# Mutations in a minibinder against a Sphingomonas peptidase-domain protein

The target was the peptidase S24/S26A/S26B/S26C domain-containing protein from an unclassified Sphingomonas.

Target sequence: MVEIQQIDLAYGMGGMFTDVPIDIDVLKFPKMWVQSITYSPPALLTWARGRGDSMVPTIHDGDVILLDRSQTRVTEQDAIWAFTVGDLGSIKRLRVKGDRYVILSDNPAVPDDEEHQDFVRIVGRVIFVGAKK

Starting binder sequence: SIYIFRMKFPNFFEIMSEYADELDEFFERFFELGGDEEDEEIVESLVERFMERMGISEDEAREFFEFIATYAKNFR

A model of the two together, with the target as the first chain:
Amino acid sequence: MVEIQQIDLAYGMGGMFTDVPIDIDVLKFPKMWVQSITYSPPALLTWARGRGDSMVPTIHDGDVILLDRSQTRVTEQDAIWAFTVGDLGSIKRLRVKGDRYVILSDNPAVPDDEEHQDFVRIVGRVIFVGAKK
Amino acid sequence: SIYIFRMKFPNFFEIMSEYADELDEFFERFFELGGDEEDEEIVESLVERFMERMGISEDEAREFFEFIATYAKNFR
């Protein structure tokens, strides 16, 4: 088995960039099952839960997600990332457009956004979604 | 790319954590057998544990086991 961190993403992402401690649970998982998803070091993996409906139908509220914090540079267009803009955490697709990110929500009711790359701090890549239904 | 995995059962995440060692025993044995045979004794033990832990029928517990196992079996 391997041990993997679990956090509340909205609160936890803000705390990752400060010296303030955050609440962290560590959970055991089958090593072989985790390795079927990724070979990234378990210490750089984080379980979290999706919030809101901006990423439906890909991620629903309360879905379990896995973040890979070893990936912090957008190397694949339109992958799903956890990131902050200022002090606000978000999970969206990012597309590189010059010196900006286009911020894409899978829910068509949520308009696209853009932000200069200097204002975006990437926490990690979403590599797995466990859909609750 | 991203893996989308439908957790058919509401306590899937907790069960994966609770039985992590036993599930790894299944996977290690499965790959020792060449990746195309299951160790029936381990499977039956896990099915029985799932029945007891979740209060479900044998058929439901087997479905749960196959749901867990299918993803990993198809990945190397």

All structures and outcomes came from comparing computer predictions of the complex, and none was measured.

1. The starting design, the first incumbent, received p.Phe13Gln/p.Asp21Asn/p.Glu28Phe in helix 1. Phe13 had rested against target Leu27, Phe29, Trp47 and Val64, Asp21 had grazed target Met1, and Glu28 had no steady partner. The variant was expected to be a far weaker binder and was discarded. It could not be placed reliably on the target, perhaps because polar glutamine suited the hydrophobic patch poorly, though that mutation was not isolated.

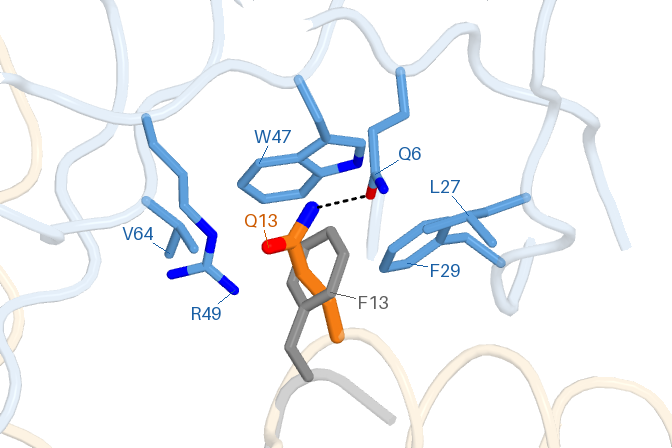
The p.Phe13Gln site, with the old side chain gray, the new one orange, and target residues including Phe29, Trp47 and Val64 blue. Here and below, any dashes link polar atoms that lie close in one sampled model; some don't hold up in repeat predictions, and the text doesn't count them.

2. In the binder's strand, p.Met7Tyr replaced a methionine that touched target Val64, Gly130 and Lys132 and paired its backbone with Ala131. Expected to be a stronger binder, this variant became the incumbent. Tyr7 lay along target Gly130, Ala131 and Lys132 and extended the backbone hydrogen bonding to Lys133, which may have secured this end of the strand pairing.

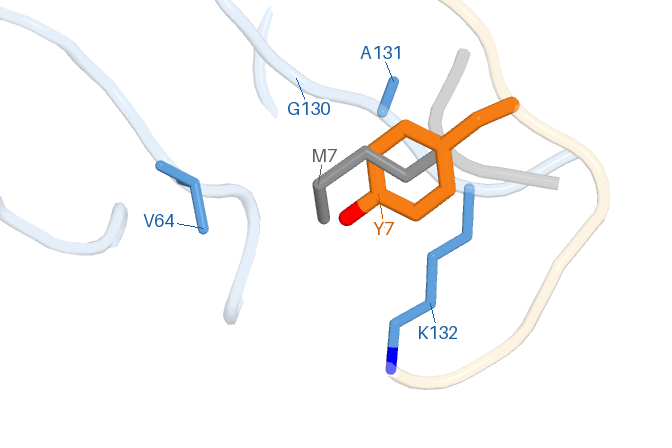
Mutation p.Met7Tyr beside target Val64, Gly130, Ala131 and Lys132.

3. Next, p.Tyr7Ile exchanged that ring, lying along target Gly130 to Lys132, for a branched side chain. Predicted binding was about the same, and tyrosine stayed. Ile7 kept only the packing with target Gly130 and the backbone bond to Ala131. Tyrosine's extra contacts thus seemed dispensable, and the preference for strands shared by both residues may have mattered more.

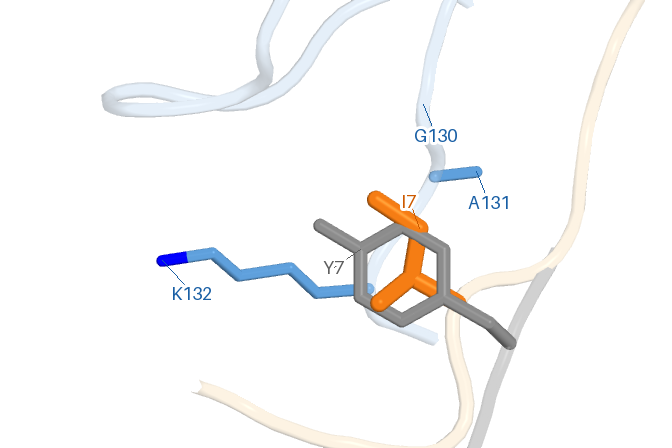
Mutation p.Tyr7Ile beside target Gly130, Ala131 and Lys132.

4. Variant p.Phe13Lys/p.Ala20Lys/p.Leu23Ile altered helix 1, where Phe13 met target Phe29, Trp47 and Val64, Ala20 met target Lys28 to Pro30, and Leu23 met target Pro30. A far weaker binder was expected, so the incumbent stood. No dependable binding arrangement emerged. Long, charged side chains probably fitted this close, largely nonpolar face badly, although the mutations' effects could not be separated.

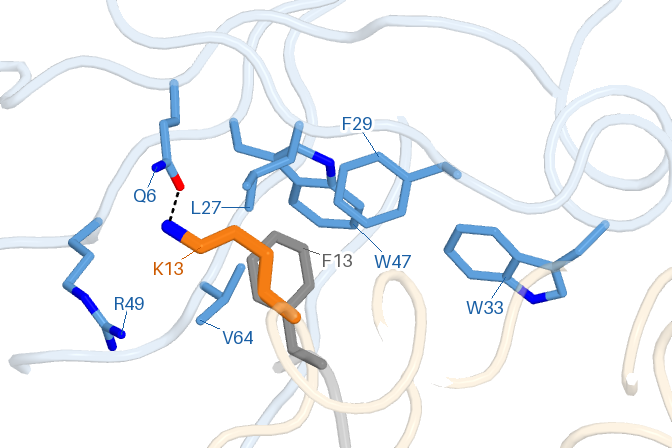
Mutation p.Phe13Lys among target residues including Phe29, Trp47 and Val64.

5. The strand mutation p.Arg6Lys changed a residue that leaned on target Lys133. The variant was expected to be a comparable binder and was not adopted. Lys6 only brushed target Ala131, suggesting that arginine's packing had contributed little.

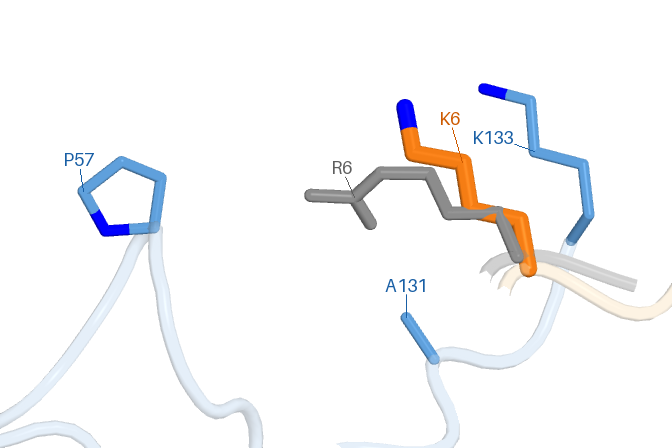
Mutation p.Arg6Lys near target Pro57, Ala131 and Lys133.

6. In a binder loop, p.Glu37Pro replaced a glutamate with no lasting target contact. The expectation was a weaker binder, and glutamate was retained. Pro37 also stayed clear of the target, but binder Phe27 lost target Pro30 and binder Phe75 lost target Trp33, while other contacts formed. Proline's constrained backbone may have shifted the helices.

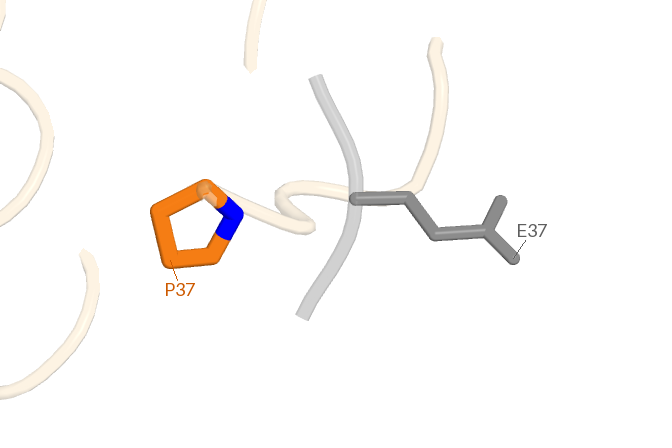
The p.Glu37Pro site, with the old binder laid onto the new pose and no target residue near enough to draw.

7. Mutation p.Asp21Gly removed a helix 1 side chain that formed a salt bridge with target Lys28. Expected binding strength was essentially unchanged, leaving the incumbent in place. Gly21 scarcely reached target Met1, which binder Ala20 now touched. The salt bridge was apparently not essential.

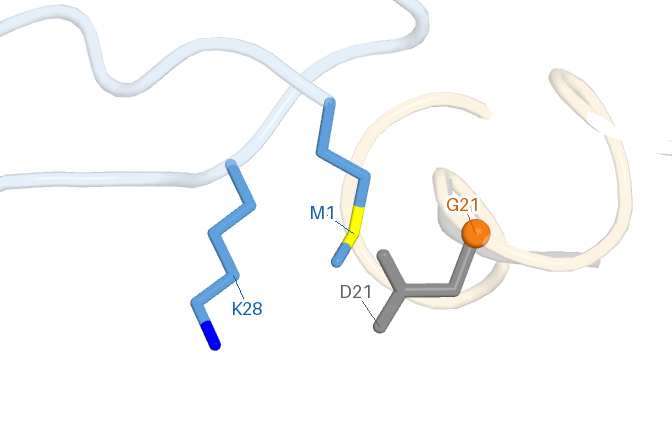
Mutation p.Asp21Gly near target Met1 and Lys28.

8. Variant p.Ile2Leu/p.Ser17Asp/p.Arg49Glu spanned three regions. Ile2, just before the strand, touched target Val126 to Val129; Ser17 in helix 1 hydrogen-bonded to the backbone of target Lys28 and touched Phe29; Arg49 in helix 2 had no steady partner. This was expected to be a stronger binder, and all three mutations were carried forward. Leu2 kept target Val126 to Phe128, while Asp17 preserved the backbone bond and packed against target Leu27 and Lys28. Binder Phe13 traded target Trp47 for Phe128 and Gly130. Helix 1 may have seated better, but no single mutation could be credited.

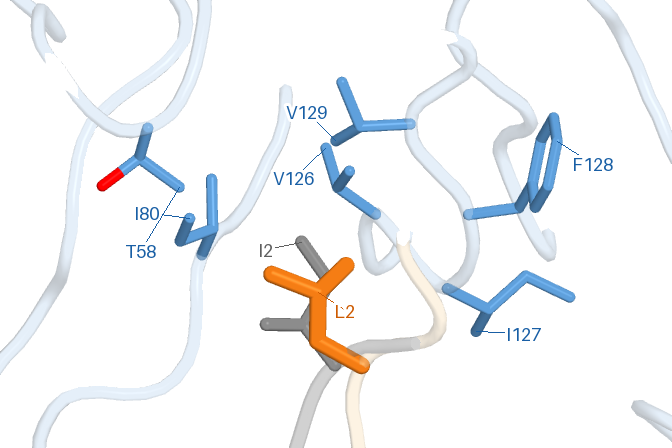
Mutation p.Ile2Leu beside target residues including Val126, Ile127, Phe128 and Val129.

9. In p.Asp17Glu/p.Ala20Pro/p.Leu23Thr, the original helix 1 residues together covered target Met1 and Leu27 to Pro30. The variant was set aside, being expected to bind far more weakly. Pro20 and Thr23 kept their predecessors' partners, but Glu17 lost the hydrogen bond to target Lys28. That loss may have contributed, as may strain from proline, which cannot donate a helical backbone hydrogen bond.

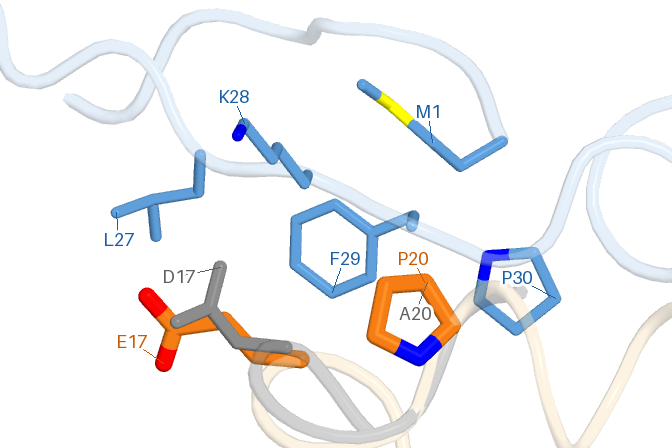
Mutations p.Asp17Glu/p.Ala20Pro against target Met1 and Leu27 to Pro30.

10. Variant p.Phe13Glu/p.Asp24Asn/p.Phe67Val involved helices 1 and 3. Phe13 had touched target Phe29, Val64, Phe128 and Gly130; Asp24 had hydrogen-bonded to the target backbone at Met1, Lys31 and Met32; Phe67 had met target Trp33. It was expected to be a much weaker binder and was dropped. Glu13 left the hydrophobic patch for target Leu27 and a salt bridge with target Arg49, Asn24 lost the bond to target Met1, and Val67 hardly reached target Trp33. Lost aromatic packing was a plausible cause, though not an isolated one.

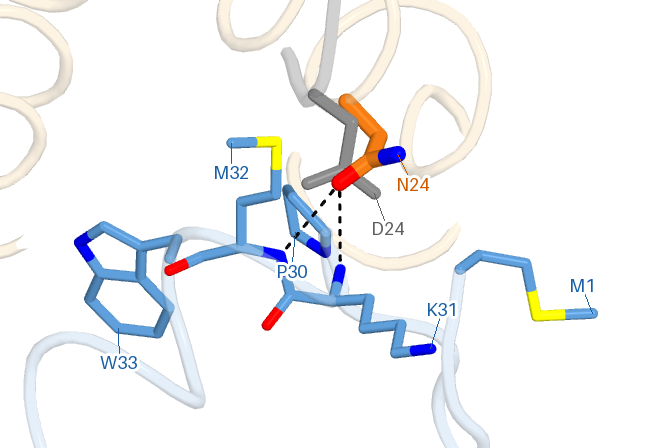
Mutation p.Asp24Asn near target Met1 and Pro30 to Trp33.

11. Mutation p.Tyr3Trp enlarged a strand residue that touched target Ile37 and paired with the backbone of Ile127 and Val129. A weaker binder was predicted, and Tyr3 remained. Trp3 kept these contacts and added target Phe128, while binder Phe13 lost target Phe128 and Gly130. The larger ring may have disturbed neighboring packing.

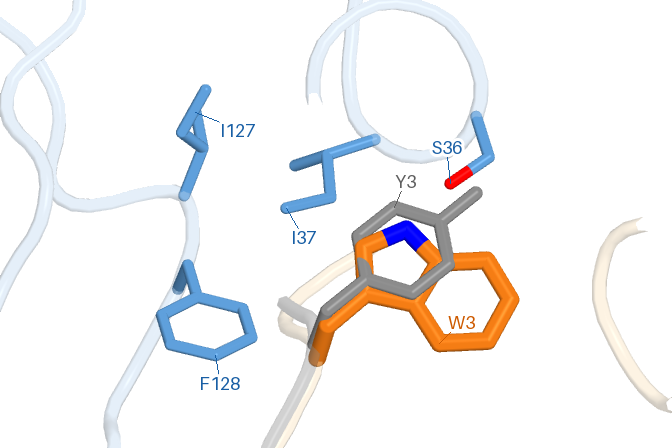
Mutation p.Tyr3Trp among target Ser36, Ile37, Ile127 and Phe128.

12. At the next strand position, p.Ile4Tyr replaced a residue that only skimmed target Val129 and Ala131. The variant was expected to be a weaker binder and was not kept. Tyr4 packed against both residues, while helix 1 gained some contacts and lost others. These changes did not clearly explain the decline.

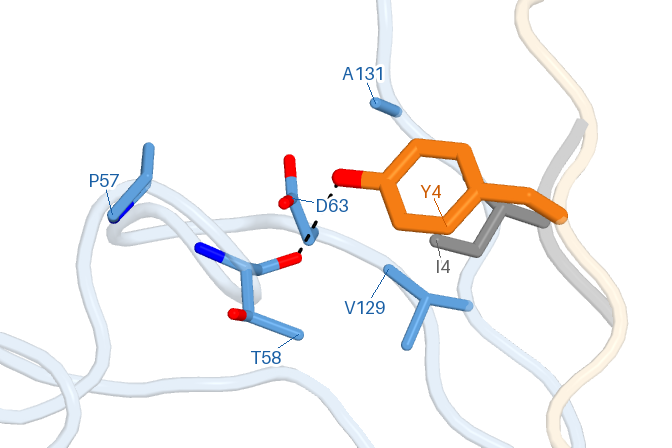
Mutation p.Ile4Tyr near target residues including Val129 and Ala131.

13. In helix 3, p.Tyr71Phe removed the hydroxyl from a ring lying against target Trp33 and Ile37. The prediction was a stronger binder, which became the incumbent. Phe71 additionally reached target Phe128, and binder Phe12 gained target Trp33, Trp47 and Val64, although binder Phe13 lost target Phe128 and Gly130. A wholly nonpolar ring probably settled more readily into this hydrophobic site.

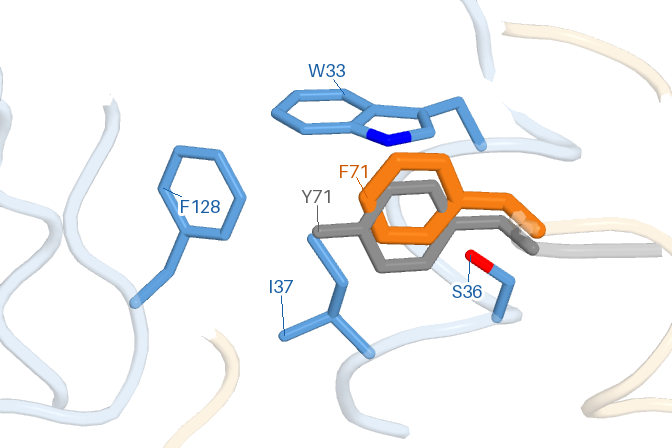
Mutation p.Tyr71Phe among target Trp33, Ser36, Ile37 and Phe128.

14. Mutation p.Phe12Leu changed the helix 1 residue now contacting target Trp33, Trp47, Val64 and Phe128. With a far weaker binder expected, phenylalanine stayed. Leu12 made no persistent target contact, suggesting that hydrophobicity without the ring's reach and flat shape was insufficient.

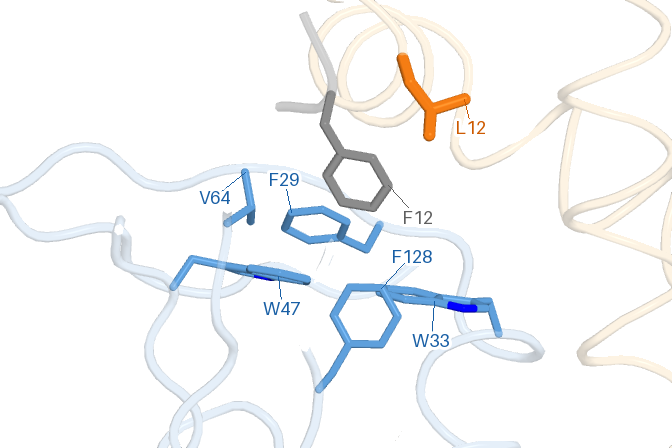
Mutation p.Phe12Leu among target Phe29, Trp33, Trp47, Val64 and Phe128.

15. Variant p.Tyr19His/p.Glu40Pro/p.Ser45Phe changed one residue in helix 1 and two in helix 2, none in steady contact with the target. It was expected to be a stronger binder and took over as incumbent. The new residues also lay outside the interface. Binder Phe13 regained target Phe128 and Gly130, binder Asp21 bonded to the backbone of target Met1, and binder Phe12 lost target Trp33 and Trp47. The effect was presumably indirect and could not be assigned to one mutation.

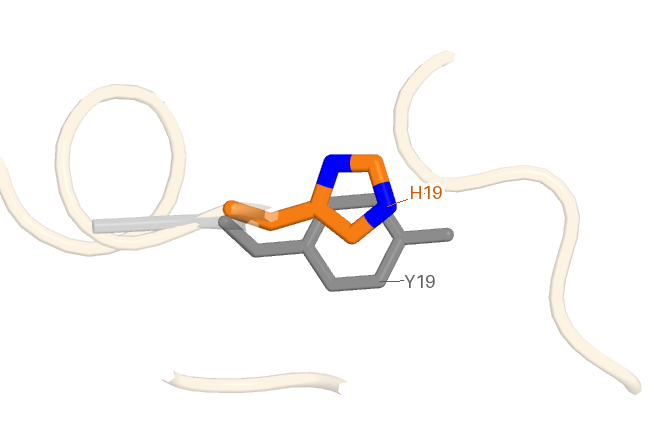
The p.Tyr19His site, with no target residue near enough to draw.

16. Mutation p.Phe13Ala reduced to a methyl group the side chain touching target Phe29, Val64, Phe128 and Gly130. A weaker binder was expected, and the incumbent held. Ala13 touched only target Trp47. This single change supported the inference that the ring helped by filling the hydrophobic patch.

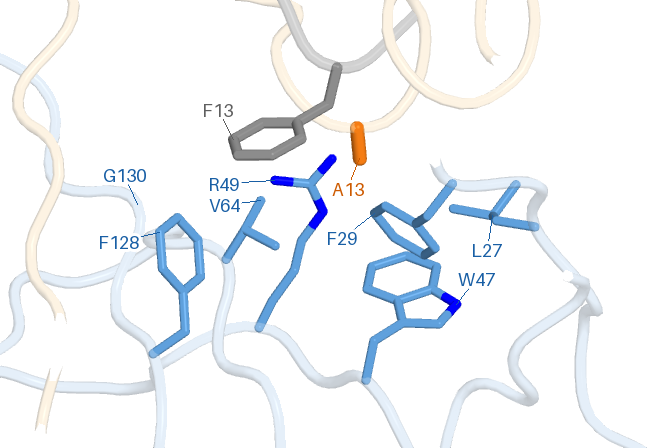
Mutation p.Phe13Ala among target residues including Phe29, Trp47, Val64 and Phe128.

17. In helix 1, p.Phe27Lys replaced a ring resting on target Met32 and Trp33. The variant was expected to be a far weaker binder and was rejected. Lys27 kept only target Met32, which binder Phe31 no longer touched. A flexible, charged side chain was probably a poor cover for this nonpolar surface.

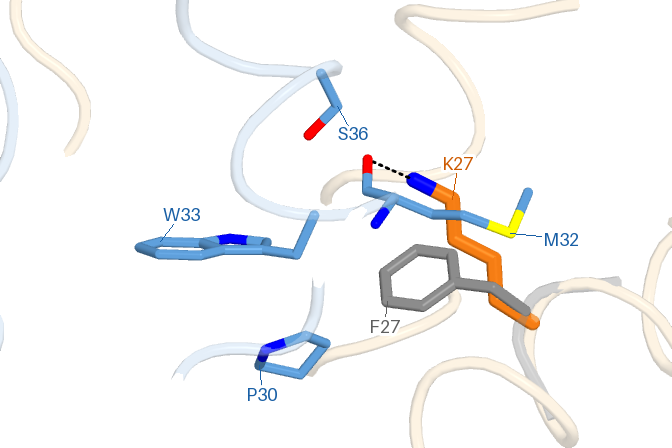
Mutation p.Phe27Lys near target Pro30, Met32, Trp33 and Ser36.

The best design was variant 15, carrying p.Ile2Leu/p.Met7Tyr/p.Ser17Asp/p.Tyr19His/p.Glu40Pro/p.Ser45Phe/p.Arg49Glu/p.Tyr71Phe. Its interface was confidently modelled, and it was expected to be a far stronger binder than the starting design.

Final binder sequence: SLYIFRYKFPNFFEIMDEHADELDEFFERFFELGGDEEDPEIVEFLVEEFMERMGISEDEAREFFEFIATFAKNFR

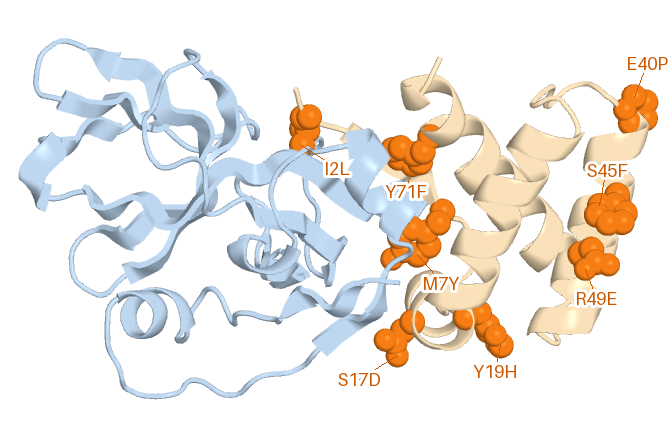
The final complex, with the target pale blue, the binder pale orange, and side chains that differ from the start as orange spheres.

For this target, the predictions favored a binder strand whose Tyr3, Phe5 and Tyr7 paired with the target backbone from Ile127 to Lys133. Binder position 7 accepted tyrosine or isoleucine, and position 6 arginine or lysine. They also favored phenylalanine at binder positions 12, 13, 27 and 71, around the hydrophobic surface of target Phe29, Met32, Trp33, Ile37, Val64 and Phe128, although Phe12's contacts varied between models. Along target Lys28 to Met32, the favored design kept a small Ala20 between Asp17 and Asp24, both hydrogen-bonded to the target backbone; these three were changed only in combinations.

The predictions disfavored replacing the rings at binder positions 12, 13 and 27 with the smaller or charged residues tried, as well as tryptophan at 3, tyrosine at 4, proline at 37 and, less certainly, lysine or proline at 20.